# Fitting a minibinder to the helices of a Methylobacterium YtxH domain protein

One aspartate stood out at this site, a negative charge on a helix right beside exposed valine and isoleucine side chains. It belonged to the target, a YtxH domain-containing protein from Methylobacterium. All structures and binding effects below were predicted by a model, and experiments might show something different.

Target sequence: MNQNNEPPLDELTRLHAKTVAIGIVLGALIGRLAEESPEIREDVQQDVARILATMPAESPSEELVTAEVKRAAQILTSVSNA

Starting binder, 83 residues: MSEEEFEEIKEFAEEPLIELVREKLKGKKYEKVAEEIIEIIKKNGKLSAEKLVQVIALVRVLEKLPEEEKKELIEFIINELEN

That aspartate, target Asp47, began in a salt bridge with binder Arg60. The binder's third helix supplied most of the contacts, while its first helix reached target Ile51, Met55 and Val65, and its fourth covered target Ile22, Val25 and Leu29. Each candidate was made from the incumbent, the best design up to that point, and compared with it.

## The first helix and the helix-four contact

The predicted effect of p.Glu5Ser on binding was essentially nil. Glutamate and serine both only grazed target Val65, so this position seemed to ask little of its side chain. The starting design remained the incumbent.

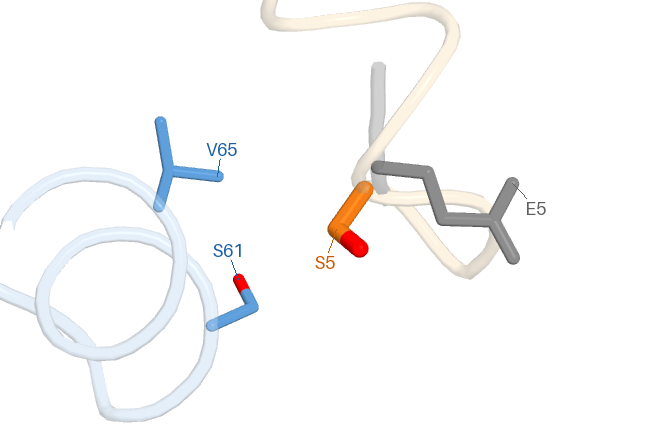
Binder p.Glu5Ser near target Ser61 and Val65, with the old side chain gray, the new one orange and target residues blue. In every panel, a dashed line is a polar contact in that particular model; the text counts only contacts that most of the models share.

Carrying p.Pro16Gly, the modelled complex appeared far more stable, and this candidate became the incumbent. The proline had brushed target Ile51 and Thr54, whereas glycine made no lasting contact. Elsewhere, binder Phe6 settled against target Pro60, Ser61 and Leu64, although binder Ile9 and Leu52 lost contacts with target valines. Proline cannot donate a backbone hydrogen bond and tends to kink helices, so removing it plausibly let the first helix reseat.

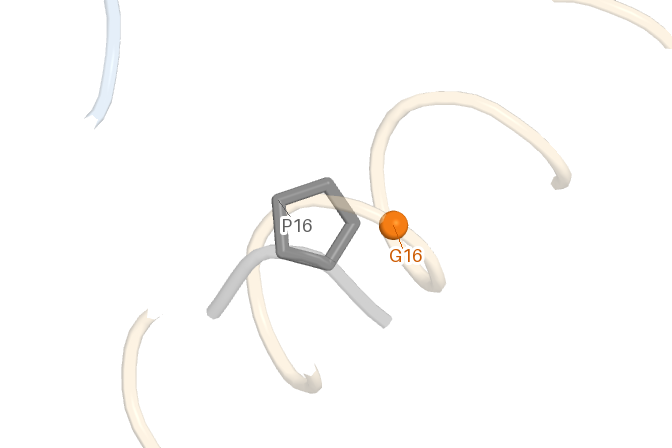
Binder p.Pro16Gly, with the old binder laid onto the new pose and no target residue close enough to draw.

The pair p.Lys28Glu + p.Ile77Val left the design a stronger predicted binder, and both edits were kept. Loop position 28 stayed clear of the target with either charge, and valine preserved isoleucine's hydrophobic contact with target Ile22. Binder Leu17 gained target Val69 and binder Glu50 gained target Ala72, while a few other contacts lapsed. These exchanges did not clearly explain the gain or identify the edit responsible.

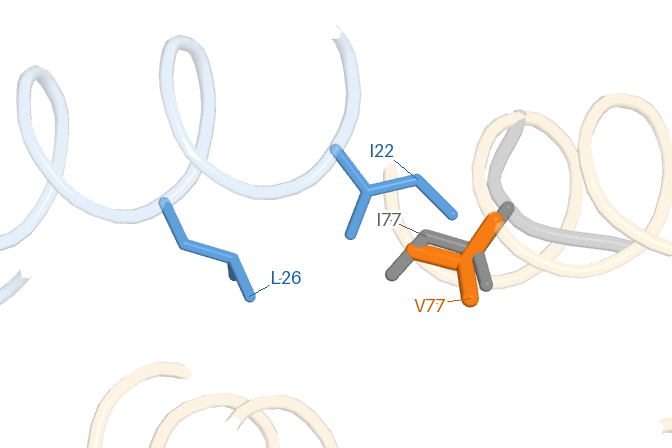
Binder p.Ile77Val beside target Ile22 and Leu26.

For p.Ile9Tyr, the computed effect on binding was neutral, and the incumbent stayed. Isoleucine had rested against target Ser61 and Glu62, but the larger tyrosine only skimmed Ser61. A new salt bridge from binder Lys10 to target Glu68 may have offset the looser fit.

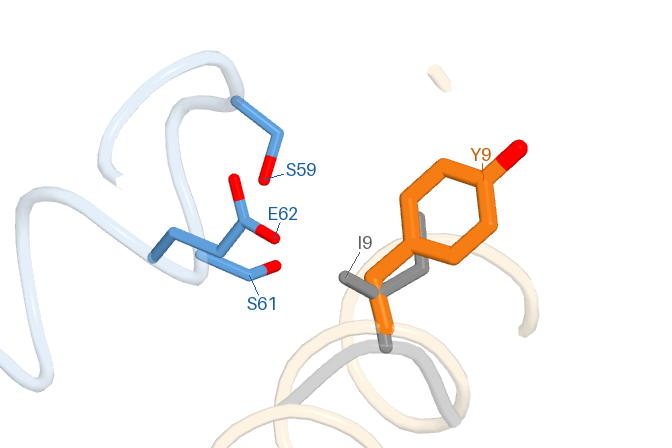
Binder p.Ile9Tyr near target Ser59, Ser61 and Glu62.

## Around target Asp47 and Ile51

With p.Arg60Phe + p.Glu80Ala, the predicted complex looked far less stable, and the candidate was dropped. The model could not place it reliably, so its contacts were unknown. Binder Arg60 had lain against target Val44 and paired with target Asp47, while binder Glu80 had touched target Ile22 and paired with target Lys18. Neither replacement could form a salt bridge, a likely cost, though the two losses could not be separated.

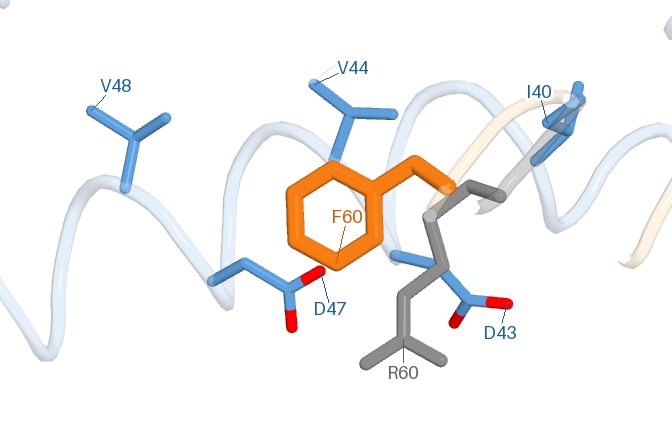
Binder p.Arg60Phe laid onto the earlier pose, near target Asp43, Val44 and Asp47.

The combination p.Ile56Leu + p.Glu69Arg gave an about equally good predicted binder and was not adopted. Leucine only brushed target Asp47, Val48 and Ile51, where isoleucine had sat firmly against Asp47 and Ile51. Arginine gave up the salt bridge to target Arg32, and binder Ala57 picked up target Val44. That bridge therefore seemed dispensable, at least in this combination.

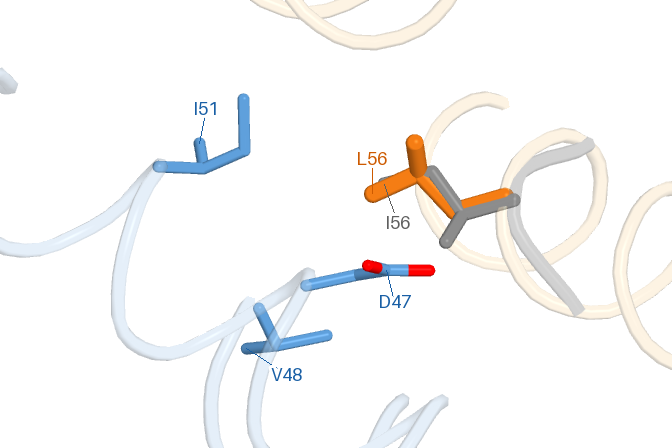
Binder p.Ile56Leu facing target Asp47, Val48 and Ile51.

The predicted effect of p.Lys24Val + p.Lys51Leu on binding was favorable, and the pair entered the incumbent. Binder Lys24 had formed a salt bridge with target Asp47, but also sat close to the like charge of target Arg50. Valine lay against both of those residues and kept the contact with target Ile51. Binder Leu51 touched target Thr19, as the lysine had. Relief of repulsion may have outweighed the lost bridge, but neither edit was tested alone.

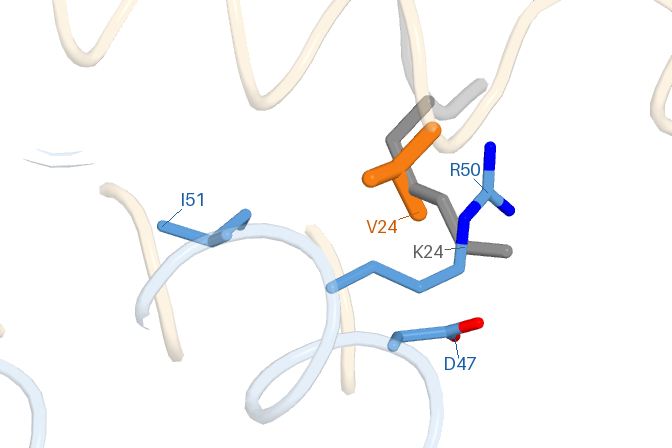
Binder p.Lys24Val against target Asp47, Arg50 and Ile51.

## Along the target's first helix

Carrying p.Glu50His, the modelled complex appeared about as stable as the incumbent, which was retained. Histidine touched target Thr19 and Ala72 just as glutamate had, although binder Ala49 lost target Glu68. A negative charge was apparently unnecessary here.

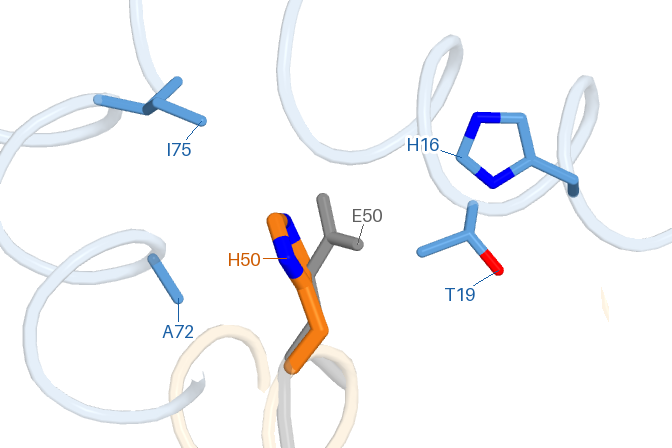
Binder p.Glu50His near target His16, Thr19 and Ala72.

The edits p.Lys46Leu + p.Leu73Ala made a far weaker predicted binder and were discarded. Leucine at 46 turned a glancing approach to target Leu15 into a proper contact. Alanine at 73, however, no longer reached target Leu26 and Leu29, and binder Phe6 lost target Pro60 and Ser61. Uncovering two leucines seemed the likelier cause, since a lone methyl group cannot fill a leucine's space.

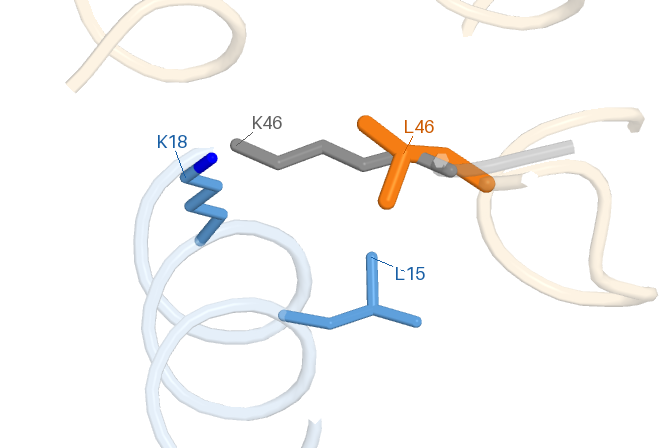
Binder p.Lys46Leu near target Leu15 and Lys18.

For p.Glu69Gln + p.Val77Asp, the computed effect on binding was strongly unfavorable, with no trustworthy pose, so neither was kept. Binder Glu69 had paired with target Arg32, and binder Val77 had rested on target Ile22. Since losing that bridge had been tolerated earlier, suspicion fell on the aspartate. A carboxylate is costly to bury against isoleucine and cannot replace hydrophobic packing.

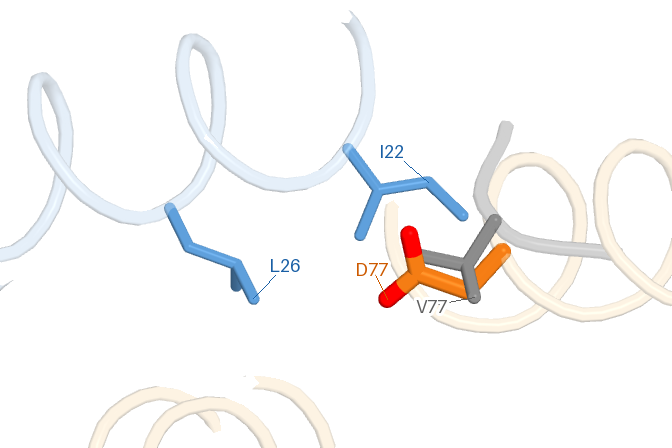
Binder p.Val77Asp beside target Ile22 and Leu26.

With p.Gln54Glu + p.Asn83Asp, the predicted complex appeared much less stable, and the incumbent stood. Binder Gln54 had hydrogen-bonded to the backbone of target Thr19, next to target Ile22 and Leu26. In a shifted pose, glutamate bonded to the backbone of target Gly23 instead. Binder residue 83 lost its backbone hydrogen bond to target Arg14, and binder Phe6 left target Pro60 and Ser61. A neutral amide probably suited the greasy surroundings of position 54 better than a charge, though that edit was not isolated.

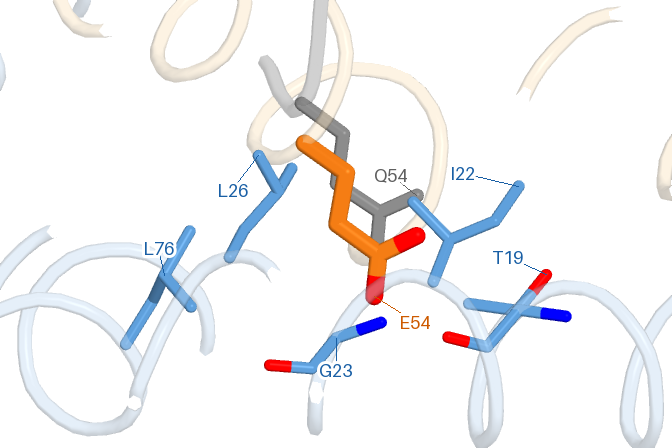
Binder p.Gln54Glu among target Thr19, Ile22, Gly23 and Leu26.

## The core and its edges

The pair p.Glu14Lys + p.Ala57Ile left the design a much weaker predicted binder and was rejected. Lysine removed a like-charge approach to target Glu68 and grazed target Val65. Isoleucine reached target Leu26, Ile30, Val44 and Leu76, where alanine had met only Leu76. Both changes sounded attractive, yet binder Val53 lost target Ala73 and binder Lys10 lost target Leu64. The branched side chain may have wedged apart a space sized for alanine.

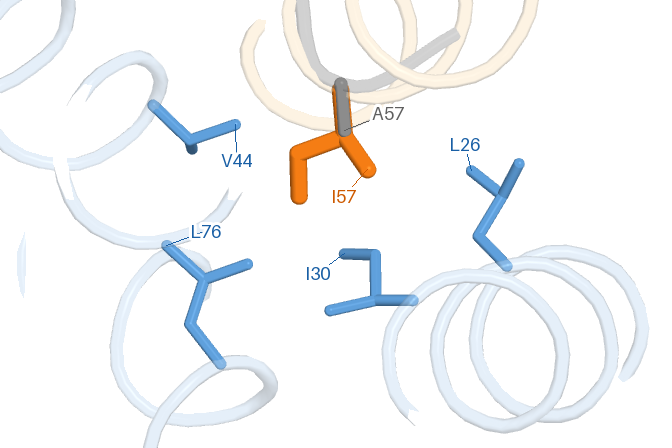
Binder p.Ala57Ile among target Leu26, Ile30, Val44 and Leu76.

The predicted effect of p.Ile9Met + p.Arg60Phe on binding was strongly unfavorable, and the candidate was set aside without a dependable pose. Binder Ile9 had touched target Ser61, and binder Arg60 had bridged to target Asp47. Position 9 had already accepted tyrosine, while both candidates with Phe60 lost a credible pose. That pointed toward the arginine, although it was never changed alone.

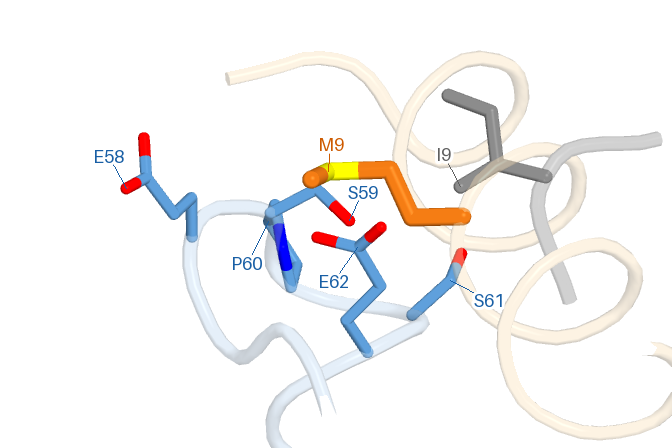
Binder p.Ile9Met laid onto the earlier pose, near target Pro60, Ser61 and Glu62.

Carrying p.Val21Leu + p.Asn83Gln, the modelled complex appeared less stable, so the incumbent remained. Either residue at 21 only skimmed target Ile51, and the backbone hydrogen bond from binder residue 83 moved from target Arg14 to Lys18. Binder Phe6 lost target Pro60 and Ser61, despite some new packing elsewhere. The contacts did not reveal which edit was responsible.

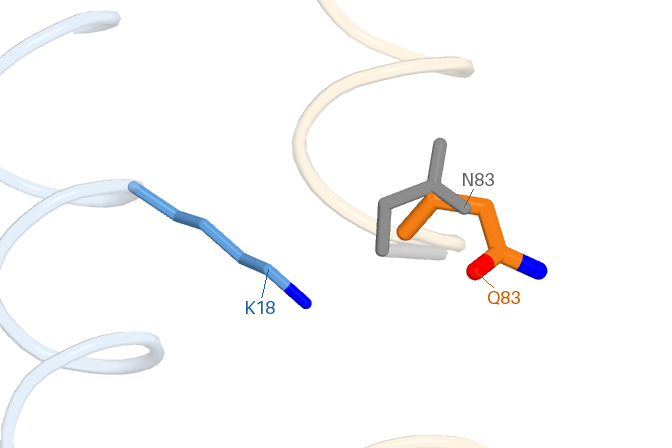
Binder p.Asn83Gln beside target Lys18.

The combination p.Val24Ser + p.Lys46His yielded an about equally good predicted binder and was not carried forward. Serine kept target Ile51 but lost target Asp47 and Arg50, while histidine gained a firmer contact with target Leu15. The tolerance of serine suggested that avoiding a positive charge at 24 mattered more than valine's packing, unless the histidine was compensating.

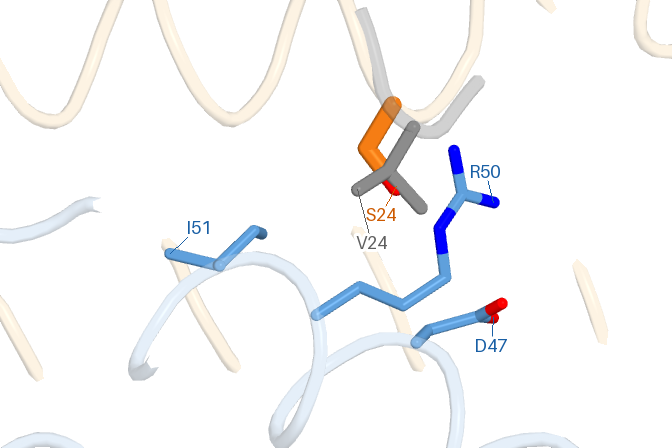
Binder p.Val24Ser facing target Asp47, Arg50 and Ile51.

For p.Glu23Ile, the computed effect on binding was strongly unfavorable, and the edit was dropped. Glutamate had only brushed target Arg50, and isoleucine made no persistent contact. The pose nevertheless shifted, taking binder Phe6 off target Pro60 and Ser61. A loose attraction to the arginine may have been lost, but so slight a contact did not explain so large an effect.

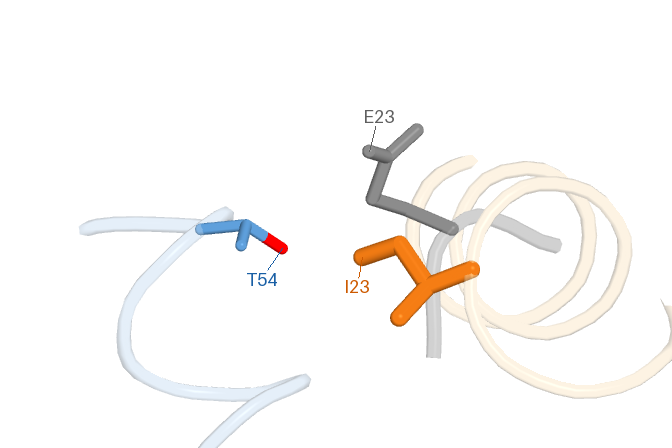
Binder p.Glu23Ile near target Thr54.

## The start of the binder's third helix

With p.Glu50Tyr + p.Glu69Trp, the predicted complex looked far less stable, and the incumbent was kept. Tyrosine retained target Ala72 but lost target Thr19, and tryptophan found no stable contact in place of the bridge to target Arg32. The pose moved, bringing binder Arg60 near target Arg50 and pulling binder Phe6 from target Pro60 and Ser61. Histidine at 50 and arginine at 69 had been tolerated, so aromatic bulk seemed a likelier problem than the lost negative charges.

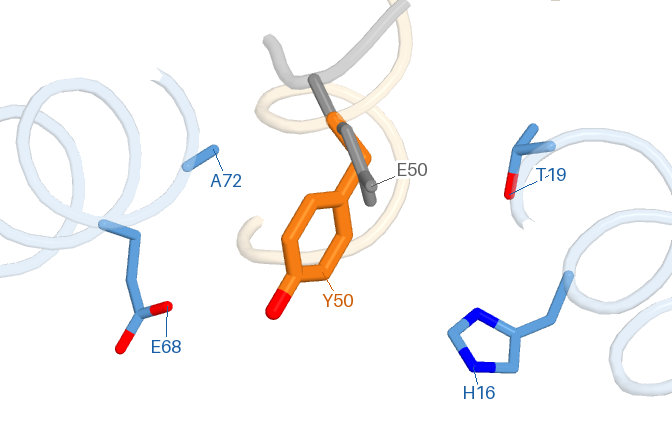
Binder p.Glu50Tyr near target His16, Thr19, Glu68 and Ala72.

The edits p.Ala49Tyr + p.Ile56Asn produced a far weaker predicted binder and were not kept. Tyrosine traded alanine's contact with target Glu68 for target Met55, Val65 and Val69, while asparagine held target Asp47 but let go of target Ile51. The pose shifted, and binder Phe6 again lost target Pro60 and Ser61. Crowding at 49, a polar group replacing hydrophobic cover at 56, or both could have been the cause.

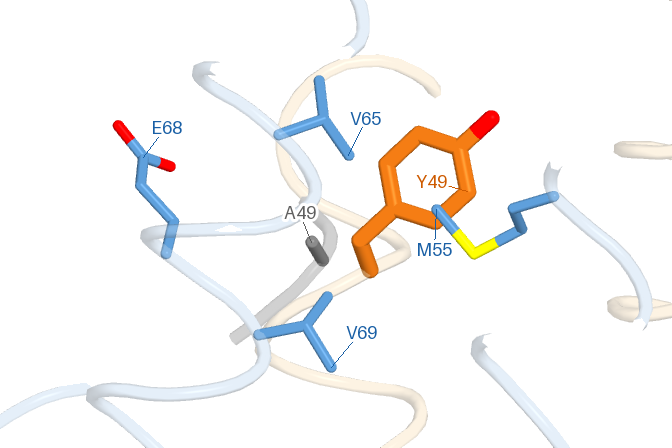
Binder p.Ala49Tyr among target Met55, Val65, Glu68 and Val69.

## What this target wants

The best design carried p.Pro16Gly + p.Lys24Val + p.Lys28Glu + p.Lys51Leu + p.Ile77Val. It was predicted to bind far better than the start, with a confidently modelled interface.

Final binder: MSEEEFEEIKEFAEEGLIELVREVLKGEKYEKVAEEIIEIIKKNGKLSAELLVQVIALVRVLEKLPEEEKKELIEFVINELEN

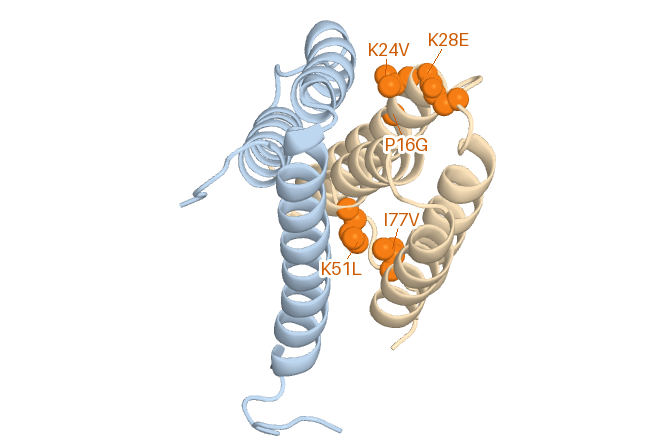
The final complex, with the target pale blue, the binder pale orange and side chains that differ from the start as orange spheres.

The predictions favored a snug hydrophobic core, with binder Val53, Ile56, Leu58 and Val61 on the third helix, Leu73 covering target Leu26 and Leu29, and a nonpolar residue at 77 against target Ile22. They also favored keeping binder Arg60 opposite target Asp47 and neutral binder Gln54 at the backbone of target Thr19. Most of these preferences came from paired edits or retained contacts, so they remained inferences.

On the binder's first helix, the predictions favored glycine over proline at 16, glutamate at 23, and a small uncharged residue at 24 beside target Arg50. Binder Phe6 resting on target Pro60 and Ser61 accompanied the large predicted gain and slipped away in many weaker candidates. Binder positions 5, 9 and 46 appeared more forgiving.

The things to avoid, by these predictions, were acids at binder positions 54 and 77, bulk in place of binder Ala49 and Ala57, large aromatics at 50, 60 and 69, and small or polar replacements for binder Leu73 and Ile56. Extra contacts at an edited position did not reliably improve predicted binding when the rest of the interface moved to accommodate them.